# Shaping a minibinder against a DUF327 domain-containing protein

The target is a DUF327 domain-containing protein from Clostridia.

Target sequence: MEIQRINSNTPVKRDKPSIGEKKSFAQSFSFAKEKKNDEQLKRMLDDIKKKGNRLAITKCYADVKSYKNMIKEYLESVLSYMYDVKKDISFWQTQYFITVDVIDNKLEELTQALLENQGENIDIASTIDEISGLIVDIYK

Starting binder sequence: NELRREFEEFKRDLRSIQDDYIKGDIESAYKKIKKLSKKQGIPFKPIYSPSKYKRYIRRMYVKLLAKYEKMKESL

Folding the sequences together gives this model.
């Protein structure tokens, strides 16, 4: 019995079920709840395209971070969805990971260009268009 | 028979890595990539920056998939 936690800072010790079990169970639920259906994936893609258009205009580093995070979430959601649908190890996974690596490289180019502002050697709008095309190709 | 057993084990290992990657358990996926690469004779180079684990896992997974597909064709 851990009495110290009773008169103290967190209620964890007194009445708490096993925190490990709860945390582990909640993590499992969280991952399952994060799975997307086809309609949700299409909405995520539309949001990415809108953010890309904004980024091409604002050229703001904060917009790059948001754009990257949206793309990361989308790509992970597509992988989870297609992995559940296909059930088998297949050539699609090879193409997926090759394409994700290309997307990662282009996102890094954007990040560097916007951090440098004045020394930029890339066309930001063109790079965003290339990323959008790759993202569309990965999940049709 | 032994080739088929090795193939099914390889398949399970690949799925296990993918499951970890999808769940965001990147350190576990990295460790499994290390183990599977050694087992399959694919060079593994340690990455010391955890922020680079995801990219390395993806690149190694593509190499492992290539070997997996060759083994599948041998069946």
């Amino acid at each position: 019995m851990e009495i110290q936690r009773i008169n103290s800072n967190t209620p964890v010790k007194r009445d708490k079920p096993s925190i490990g079990e709860k945390k582990s169970f909640a993590q499992s639920f969280s991952f399952a709840k994060e799975k997307k259906n086809d309609e949700q994936l299409k909405r995520m893609l539309d949001d990415i395209k809108k953010k890309g258009n904004r980024l091409a205009i604002t050229k703001c580093y904060a917009d790059v971070k948001s754009y990257k995070n949206m793309i990361k979430e989308y790509l992970e959601s597509v992988l989870s969805y297609m992995y559940d649908v296909k059930k088998d190890i297949s050539f699609w996974q090879t193409q997926y990971f090759i394409t994700v690596d290309v997307i990662d490289n282009k996102l890094e180019e954007l990040t560097q260009a916007l951090l440098e502002n004045q020394g930029e050697n890339i066309d930001i709008a063109s790079t965003i268009d290339e990323i959008s095309g790759l993202i569309v190709d990965i999940y049709k | 028979n032994e080739l088929r057993r090795e193939f099914e084990e390889f398949k399970r290992d690949l799925r296990s890595i993918q499951d970890d990657y999808i769940k965001g358990d990147i350190e576990s996926a990295y460790k499994k990539i290390k183990k599977l690469s050694k087992k399959q004779g694919i060079p593994f180079k340690p990455i010391y920056s955890p922020s680079k684990y995801k990219r390395y896992i993806r690149r190694m997974y593509v190499k492992l998939l290539a070997k997996y597909e060759k083994m599948k064709e041998s069946l």

All structures and outcomes below come from computation, so they are plausible predictions that no experiment has checked.

## The faces of binder helices 1 and 3

What does Leu14→Thr do in helix 1 of the starting binder?

Prediction: The calculation strongly disfavors it. Leu14 rests against target Ile89, whereas the variant has no reliable placement on the target. Threonine is probably too short and polar to cover that hydrophobic side chain.

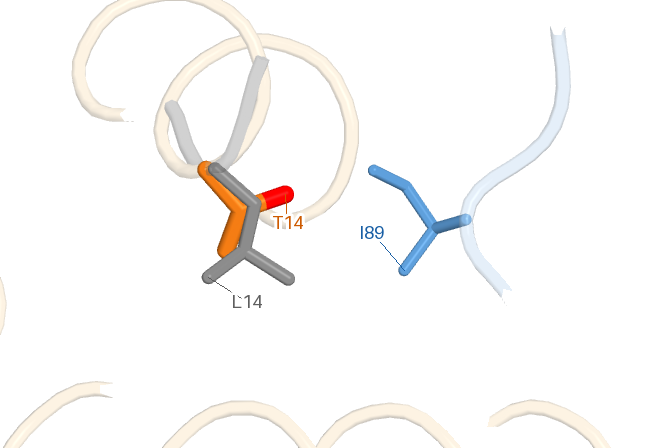
Leu14→Thr overlaid on the starting pose near target Ile89, with the old side chain gray, the new one orange and the target blue. Here and below, any dashes link polar atoms that lie close in one sampled model; the text goes by what most predictions agree on, which may be fewer bonds.

How does Tyr21→Ser in helix 1 fare together with Lys54→Tyr in helix 3?

Prediction: The pair is predicted to be highly deleterious. Tyr21 covers target Leu79 and Phe97, and Lys54 forms a salt bridge with target Glu76. The variant's placement is uncertain, which could reflect the lost ring, the lost charge or both.

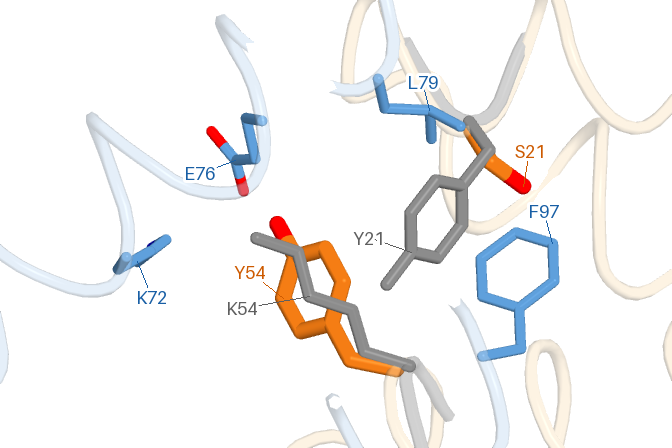
Tyr21→Ser and Lys54→Tyr overlaid on the starting pose, with target Lys72, Glu76, Leu79 and Phe97.

What if a charge reversal, Lys54→Glu, accompanies Lys23→Ala in helix 1?

Prediction: This variant is strongly disfavored, and no convincing complex emerges. Lys23 has no stable target contact, while Lys54 lies near both Lys72 and Glu76 of the target. Repulsion from Glu76 may outweigh any attraction to Lys72, though neither substitution is tested alone.

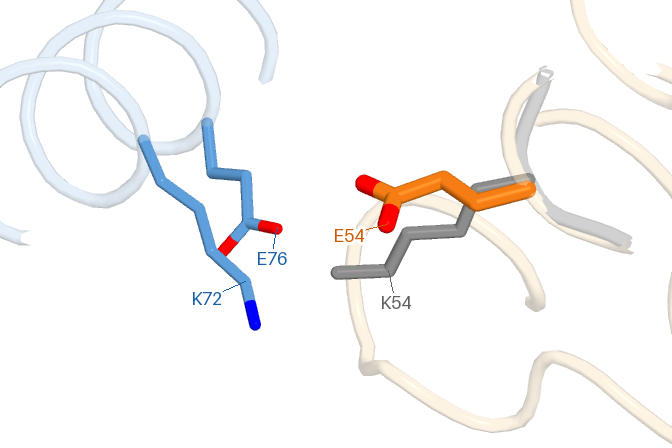
Lys54→Glu overlaid on the starting pose beside target Lys72 and Glu76.

What follows from Val62→Leu and Glu69→Thr in helix 3?

Prediction: They are predicted to be deleterious. Val62 touches target Ile98, and leucine also reaches Thr94 and Phe97. Position 69 makes no lasting contact either way, and binder Arg55 gains a hydrogen bond to target Asn105. These added contacts do not explain the decline.

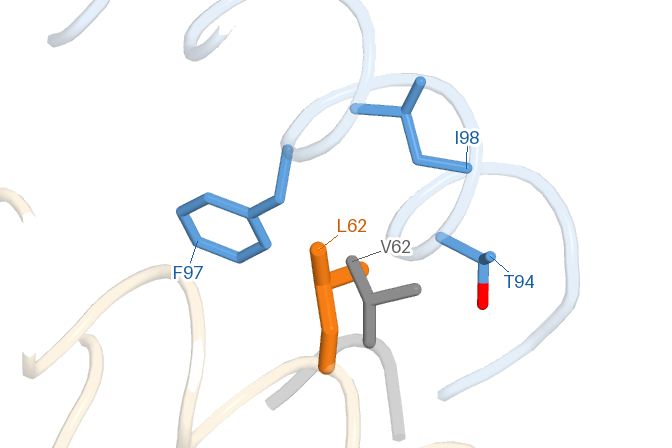
Val62→Leu with target Thr94, Phe97 and Ile98.

How does helix 1 respond to Arg15→Met with Ile22→Asn?

Prediction: The combination is heavily disfavored, leaving the binder's position unresolved. Arg15 hydrogen-bonds to the backbone of target Lys87 and leans on Ile89, while Ile22 lies against target Leu79, Ser80 and Tyr83. Methionine cannot donate that bond and asparagine offers less nonpolar surface, so either could be responsible.

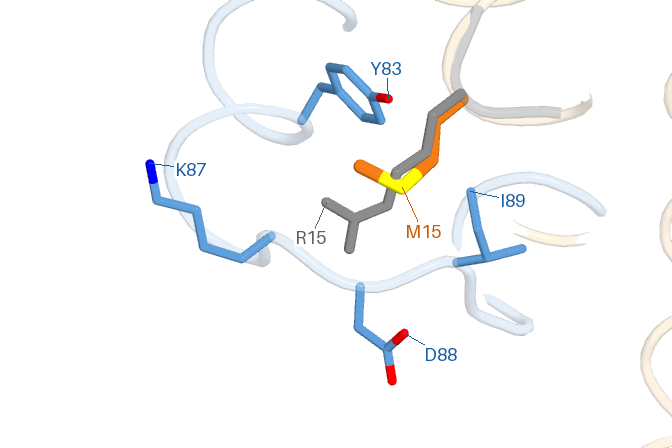
Arg15→Met overlaid on the starting pose, with target Tyr83, Lys87, Asp88 and Ile89.

What is the effect of Tyr61→Lys in helix 3?

Prediction: It is predicted to be severely deleterious. Tyr61 sits against target Phe97, and with lysine the model finds no dependable arrangement. A flexible, charged chain is probably a poor substitute for an aromatic partner.

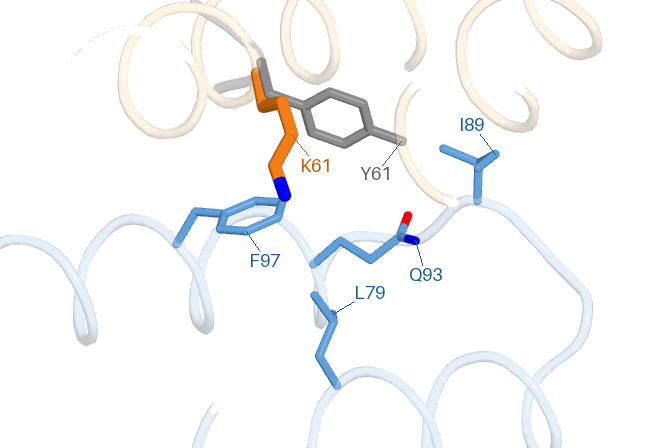
Tyr61→Lys overlaid on the starting pose, with target Leu79, Ile89, Gln93 and Phe97.

## Around target Tyr83 and the adjoining loop

What happens when Arg15→His is paired with Lys23→Ala?

Prediction: The calculation strongly favors this variant, which replaces the starting design as the current lead. His15 gives up arginine's bond to the target Lys87 backbone but keeps the Ile89 contact, hydrogen-bonds to Tyr83 and nestles against Tyr83 and Asp88. Position 23 has no consistent contact before or after. Histidine's compact, polar ring is therefore the likelier cause, although its effect is not isolated.

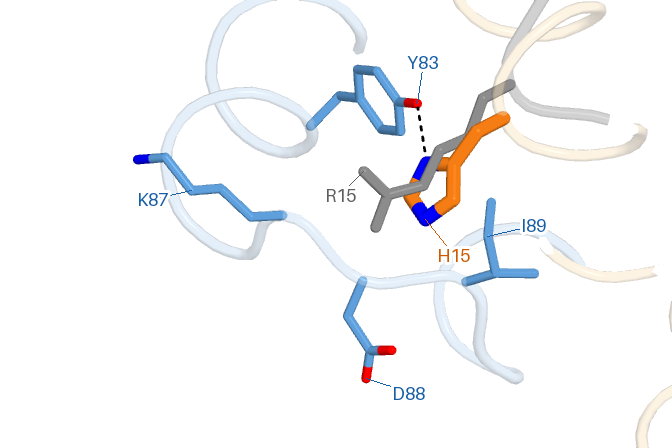
Arg15→His with target Tyr83, Lys87, Asp88 and Ile89.

Building on this lead, what do Gln18→Val and Asp19→Tyr do in helix 1?

Prediction: Together they are strongly disfavored. Gln18 lies against target Tyr83, and Asp19 now hydrogen-bonds to it, but the variant cannot be placed with confidence. Valine's short reach and poor helix propensity, or tyrosine's bulk, may disturb this cluster.

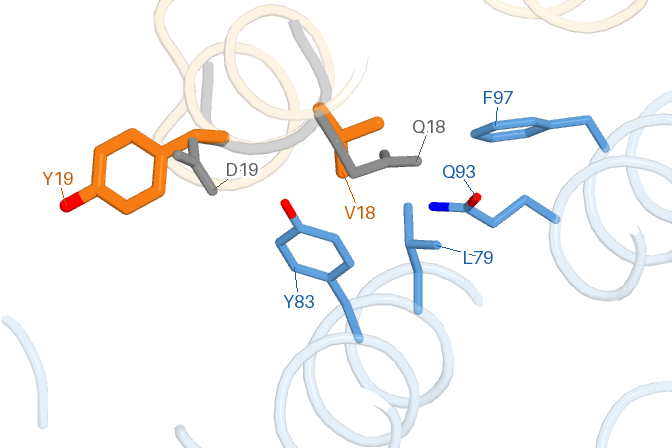
Gln18→Val and Asp19→Tyr overlaid on the lead's pose, with target Leu79, Tyr83, Gln93 and Phe97.

How do His15→Asp and Tyr61→Leu compare with the current lead?

Prediction: A large deleterious effect is predicted, with no well-defined complex. The binder loses the rings that meet target Tyr83 and Phe97, and aspartate may also be repelled by target Asp88. These possible costs cannot be separated.

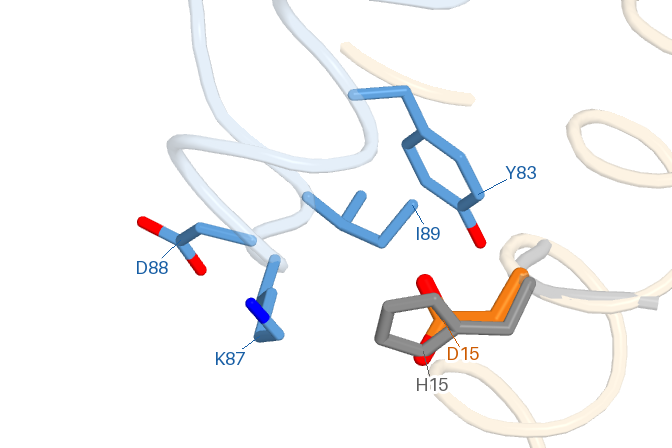
His15→Asp overlaid on the lead's pose, with target Tyr83, Lys87, Asp88 and Ile89.

What about exchanging one ring for another through His15→Tyr?

Prediction: It is strongly disfavored. Tyrosine still touches target Tyr83, Asp88 and Ile89, and adds hydrogen bonds to the backbone of Lys87, Asp88 and Ile89. It loses the hydrogen bond to Tyr83, however. That bond, or histidine's smaller size, may matter more than the extra bonds.

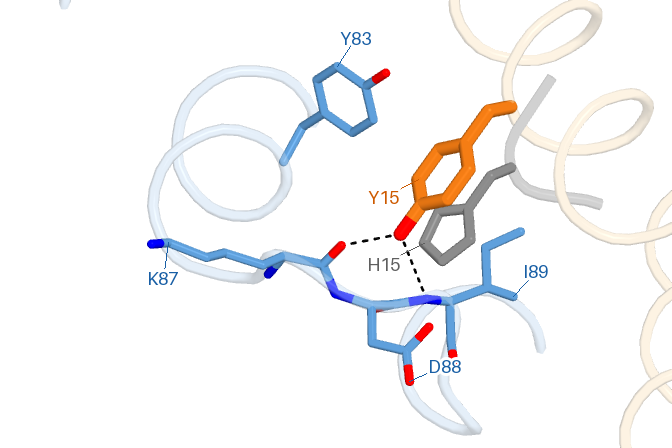
His15→Tyr with target Tyr83, Lys87, Asp88 and Ile89.

## The target's acidic patch and hydrophobic surfaces

Where does Gln18→Asn lead when joined by Arg58→Glu in helix 3?

Prediction: The variant is predicted to be highly deleterious, and its placement is unreliable. Arg58 lies across target Phe97 and Val100 and forms salt bridges with Asp101 and Asp104, which would probably repel glutamate. Shortening binder Gln18 may also loosen its contact with target Tyr83.

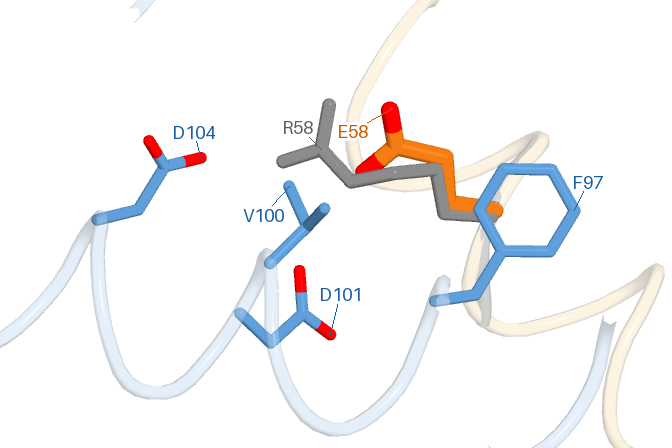
Arg58→Glu overlaid on the lead's pose, with target Phe97, Val100, Asp101 and Asp104.

What results from Leu14→Lys plus Tyr61→Trp?

Prediction: The calculation heavily disfavors them. Leu14 and Tyr61 cover target Ile89 and Phe97 respectively, while the variant settles into no trustworthy arrangement. A charge beside Ile89 or an oversized ring beside Phe97 could each account for this.

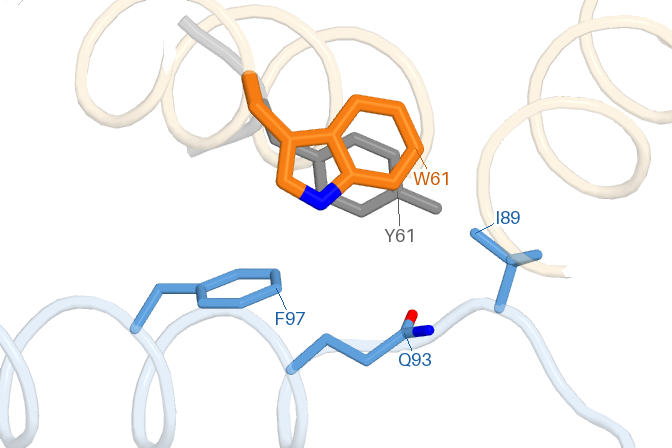
Tyr61→Trp overlaid on the lead's pose, with target Ile89, Gln93 and Phe97.

Does Arg55→Lys in helix 3 make a difference?

Prediction: It is predicted to be roughly neutral, and the current lead keeps arginine. Both residues hydrogen-bond to target Asn105, and lysine also forms a salt bridge with Asp104. Either long, positive side chain seems adequate here.

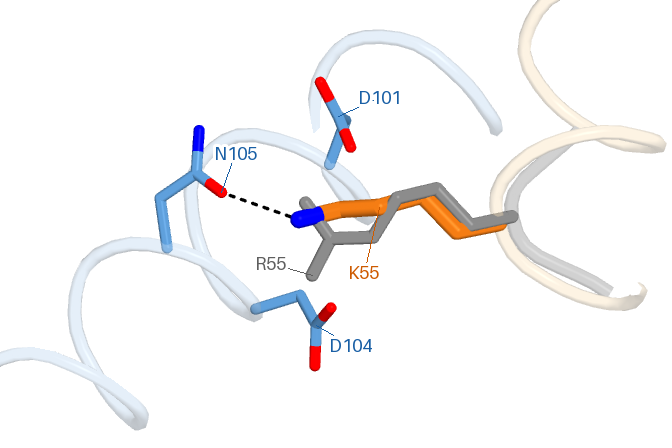
Arg55→Lys with target Asp101, Asp104 and Asn105.

How do Lys11→Gln and Leu14→Tyr fare in helix 1?

Prediction: This pair is strongly disfavored, with no secure placement. In the current lead, Lys11 only grazes target Ile89, while Leu14 sits against it. A poor fit for the bulkier tyrosine is plausible, but the lost charge could contribute.

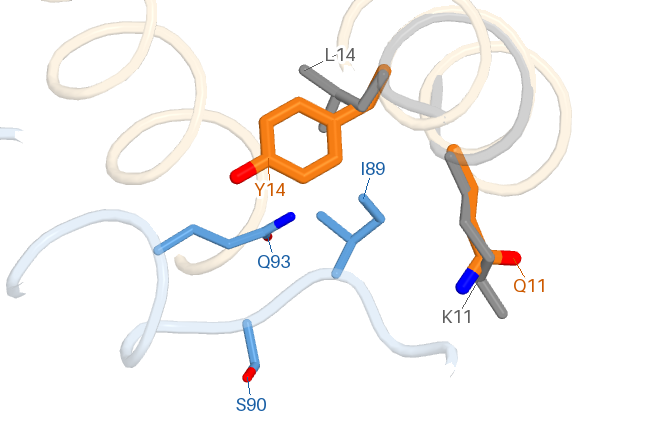
Lys11→Gln and Leu14→Tyr overlaid on the lead's pose, with target Ile89, Ser90 and Gln93.

And Leu14→Gln by itself?

Prediction: It is predicted to be severely deleterious. Without leucine against target Ile89, the complex is again uncertain. Glutamine has enough length but a polar tip. Together with the threonine, lysine and tyrosine variants, this suggests a preference for a medium-sized aliphatic side chain.

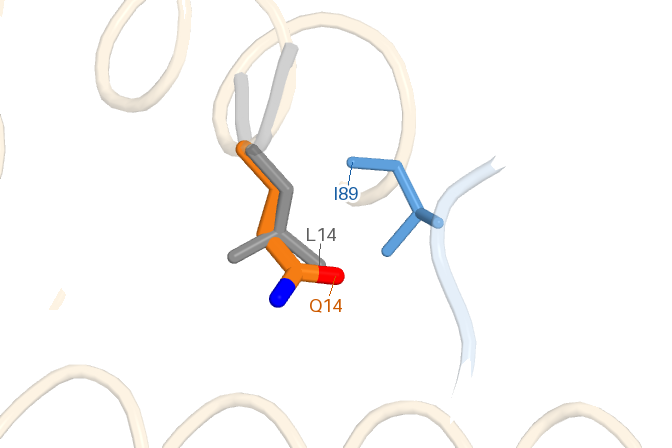
Leu14→Gln overlaid on the lead's pose beside target Ile89.

What does one extra carbon do in Val62→Ile?

Prediction: The calculation strongly disfavors it. Val62 touches target Thr94 and Ile98 in the current lead, whereas isoleucine meets Phe97 and Ile98. The earlier leucine variant reaches Thr94 and is still disfavored, so limited room may be a better explanation than that lost contact.

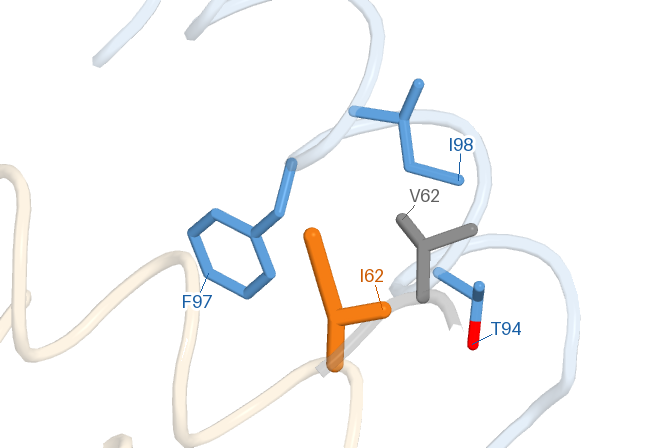
Val62→Ile with target Thr94, Phe97 and Ile98.

What if His15→Tyr comes with Arg58→Ile?

Prediction: The combination is predicted to be highly deleterious and yields no credible pose. Tyrosine alone is already costly in place of His15, the hydrogen-bond partner of target Tyr83. Isoleucine cannot keep arginine's salt bridges to target Asp101 and Asp104, but its share of the loss is unknown.

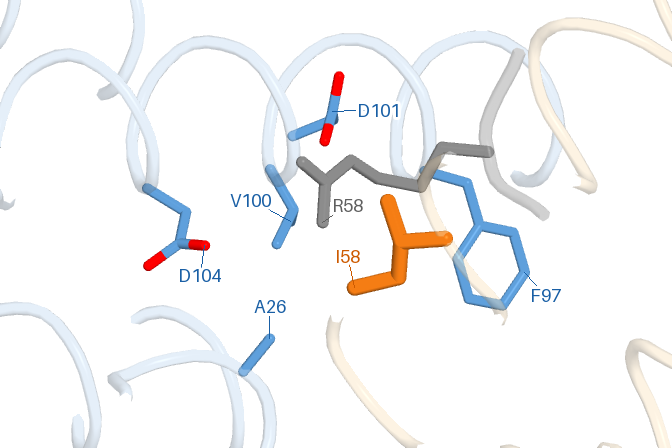
Arg58→Ile with target Phe97, Val100, Asp101 and Asp104.

## Around target Gln93

How does helix 3 respond to Leu65→Ile and Ala66→Arg?

Prediction: The pair is predicted to be beneficial, and both substitutions enter the current lead. Leu65 contacts target Gln93 and Thr94, while isoleucine shifts to Ile89 and Gln93. Arg66 brushes target Ile98, where alanine has no stable contact. Better hydrophobic cover of Ile89 may help, but neither substitution can be credited alone.

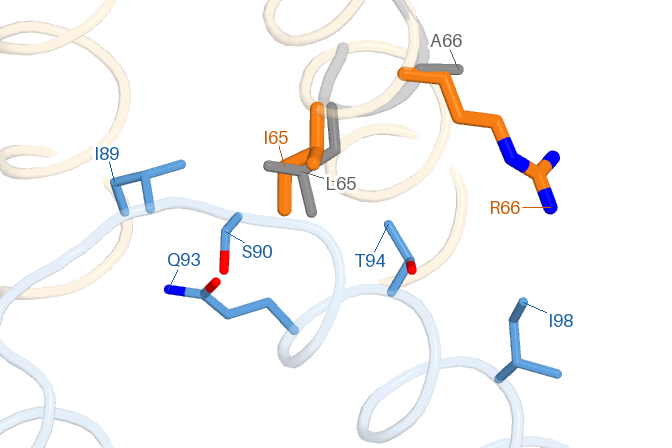
Leu65→Ile and Ala66→Arg with target Ile89, Gln93, Thr94 and Ile98.

On that background, what does Gln18→Met do in helix 1?

Prediction: It is favored by the calculation and carried forward. Glutamine lies against only target Tyr83, whereas methionine also reaches Leu79, Gln93 and Phe97. Its flexible, nonpolar chain probably fills the space among them. This apparently outweighs two losses elsewhere: binder Asp19's hydrogen bond to target Tyr83 and binder Arg55's salt bridge with target Asp101.

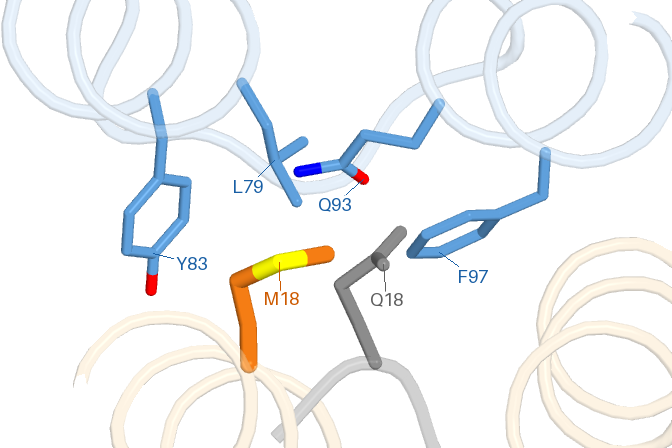
Gln18→Met with target Leu79, Tyr83, Gln93 and Phe97.

## The interface as a whole

The best design overall carries Arg15→His, Gln18→Met, Lys23→Ala, Leu65→Ile and Ala66→Arg. It is strongly favored over the start, and its interface is modelled with confidence.

Final binder sequence: NELRREFEEFKRDLHSIMDDYIAGDIESAYKKIKKLSKKQGIPFKPIYSPSKYKRYIRRMYVKLIRKYEKMKESL

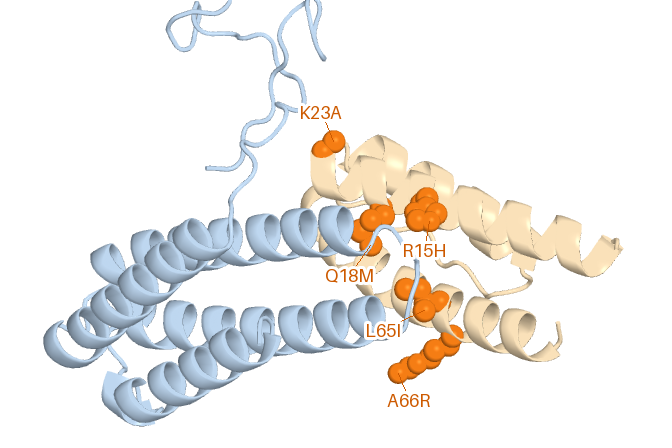
The final complex, with the target pale blue, the binder pale orange and side chains that differ from the start as orange spheres.

The predictions favor a binder that covers the target's hydrophobic residues with closely fitting side chains. Target Ile89 is met by binder Leu14, Ile65 and Tyr68. The target surface formed by Leu79, Tyr83 and Phe97 takes a flexible methionine at binder position 18, aromatic rings at 21 and 61, and isoleucine at 22. Histidine at 15 supplies a compact ring that hydrogen-bonds to target Tyr83, and a small valine at 62 suits target Thr94 and Ile98.

Beside this core, the predictions favor positive side chains on helix 3. Binder Lys54 pairs with target Glu76, Arg58 with Asp101 and Asp104, and Arg59 with Asp101. Either arginine or lysine serves at 55, next to target Asn105.

They argue against polar residues at 14, tyrosine at 15, lysine at 61 and larger side chains at 62. Acidic residues at 54 and 58 also look unfavorable, although that evidence comes only from paired substitutions.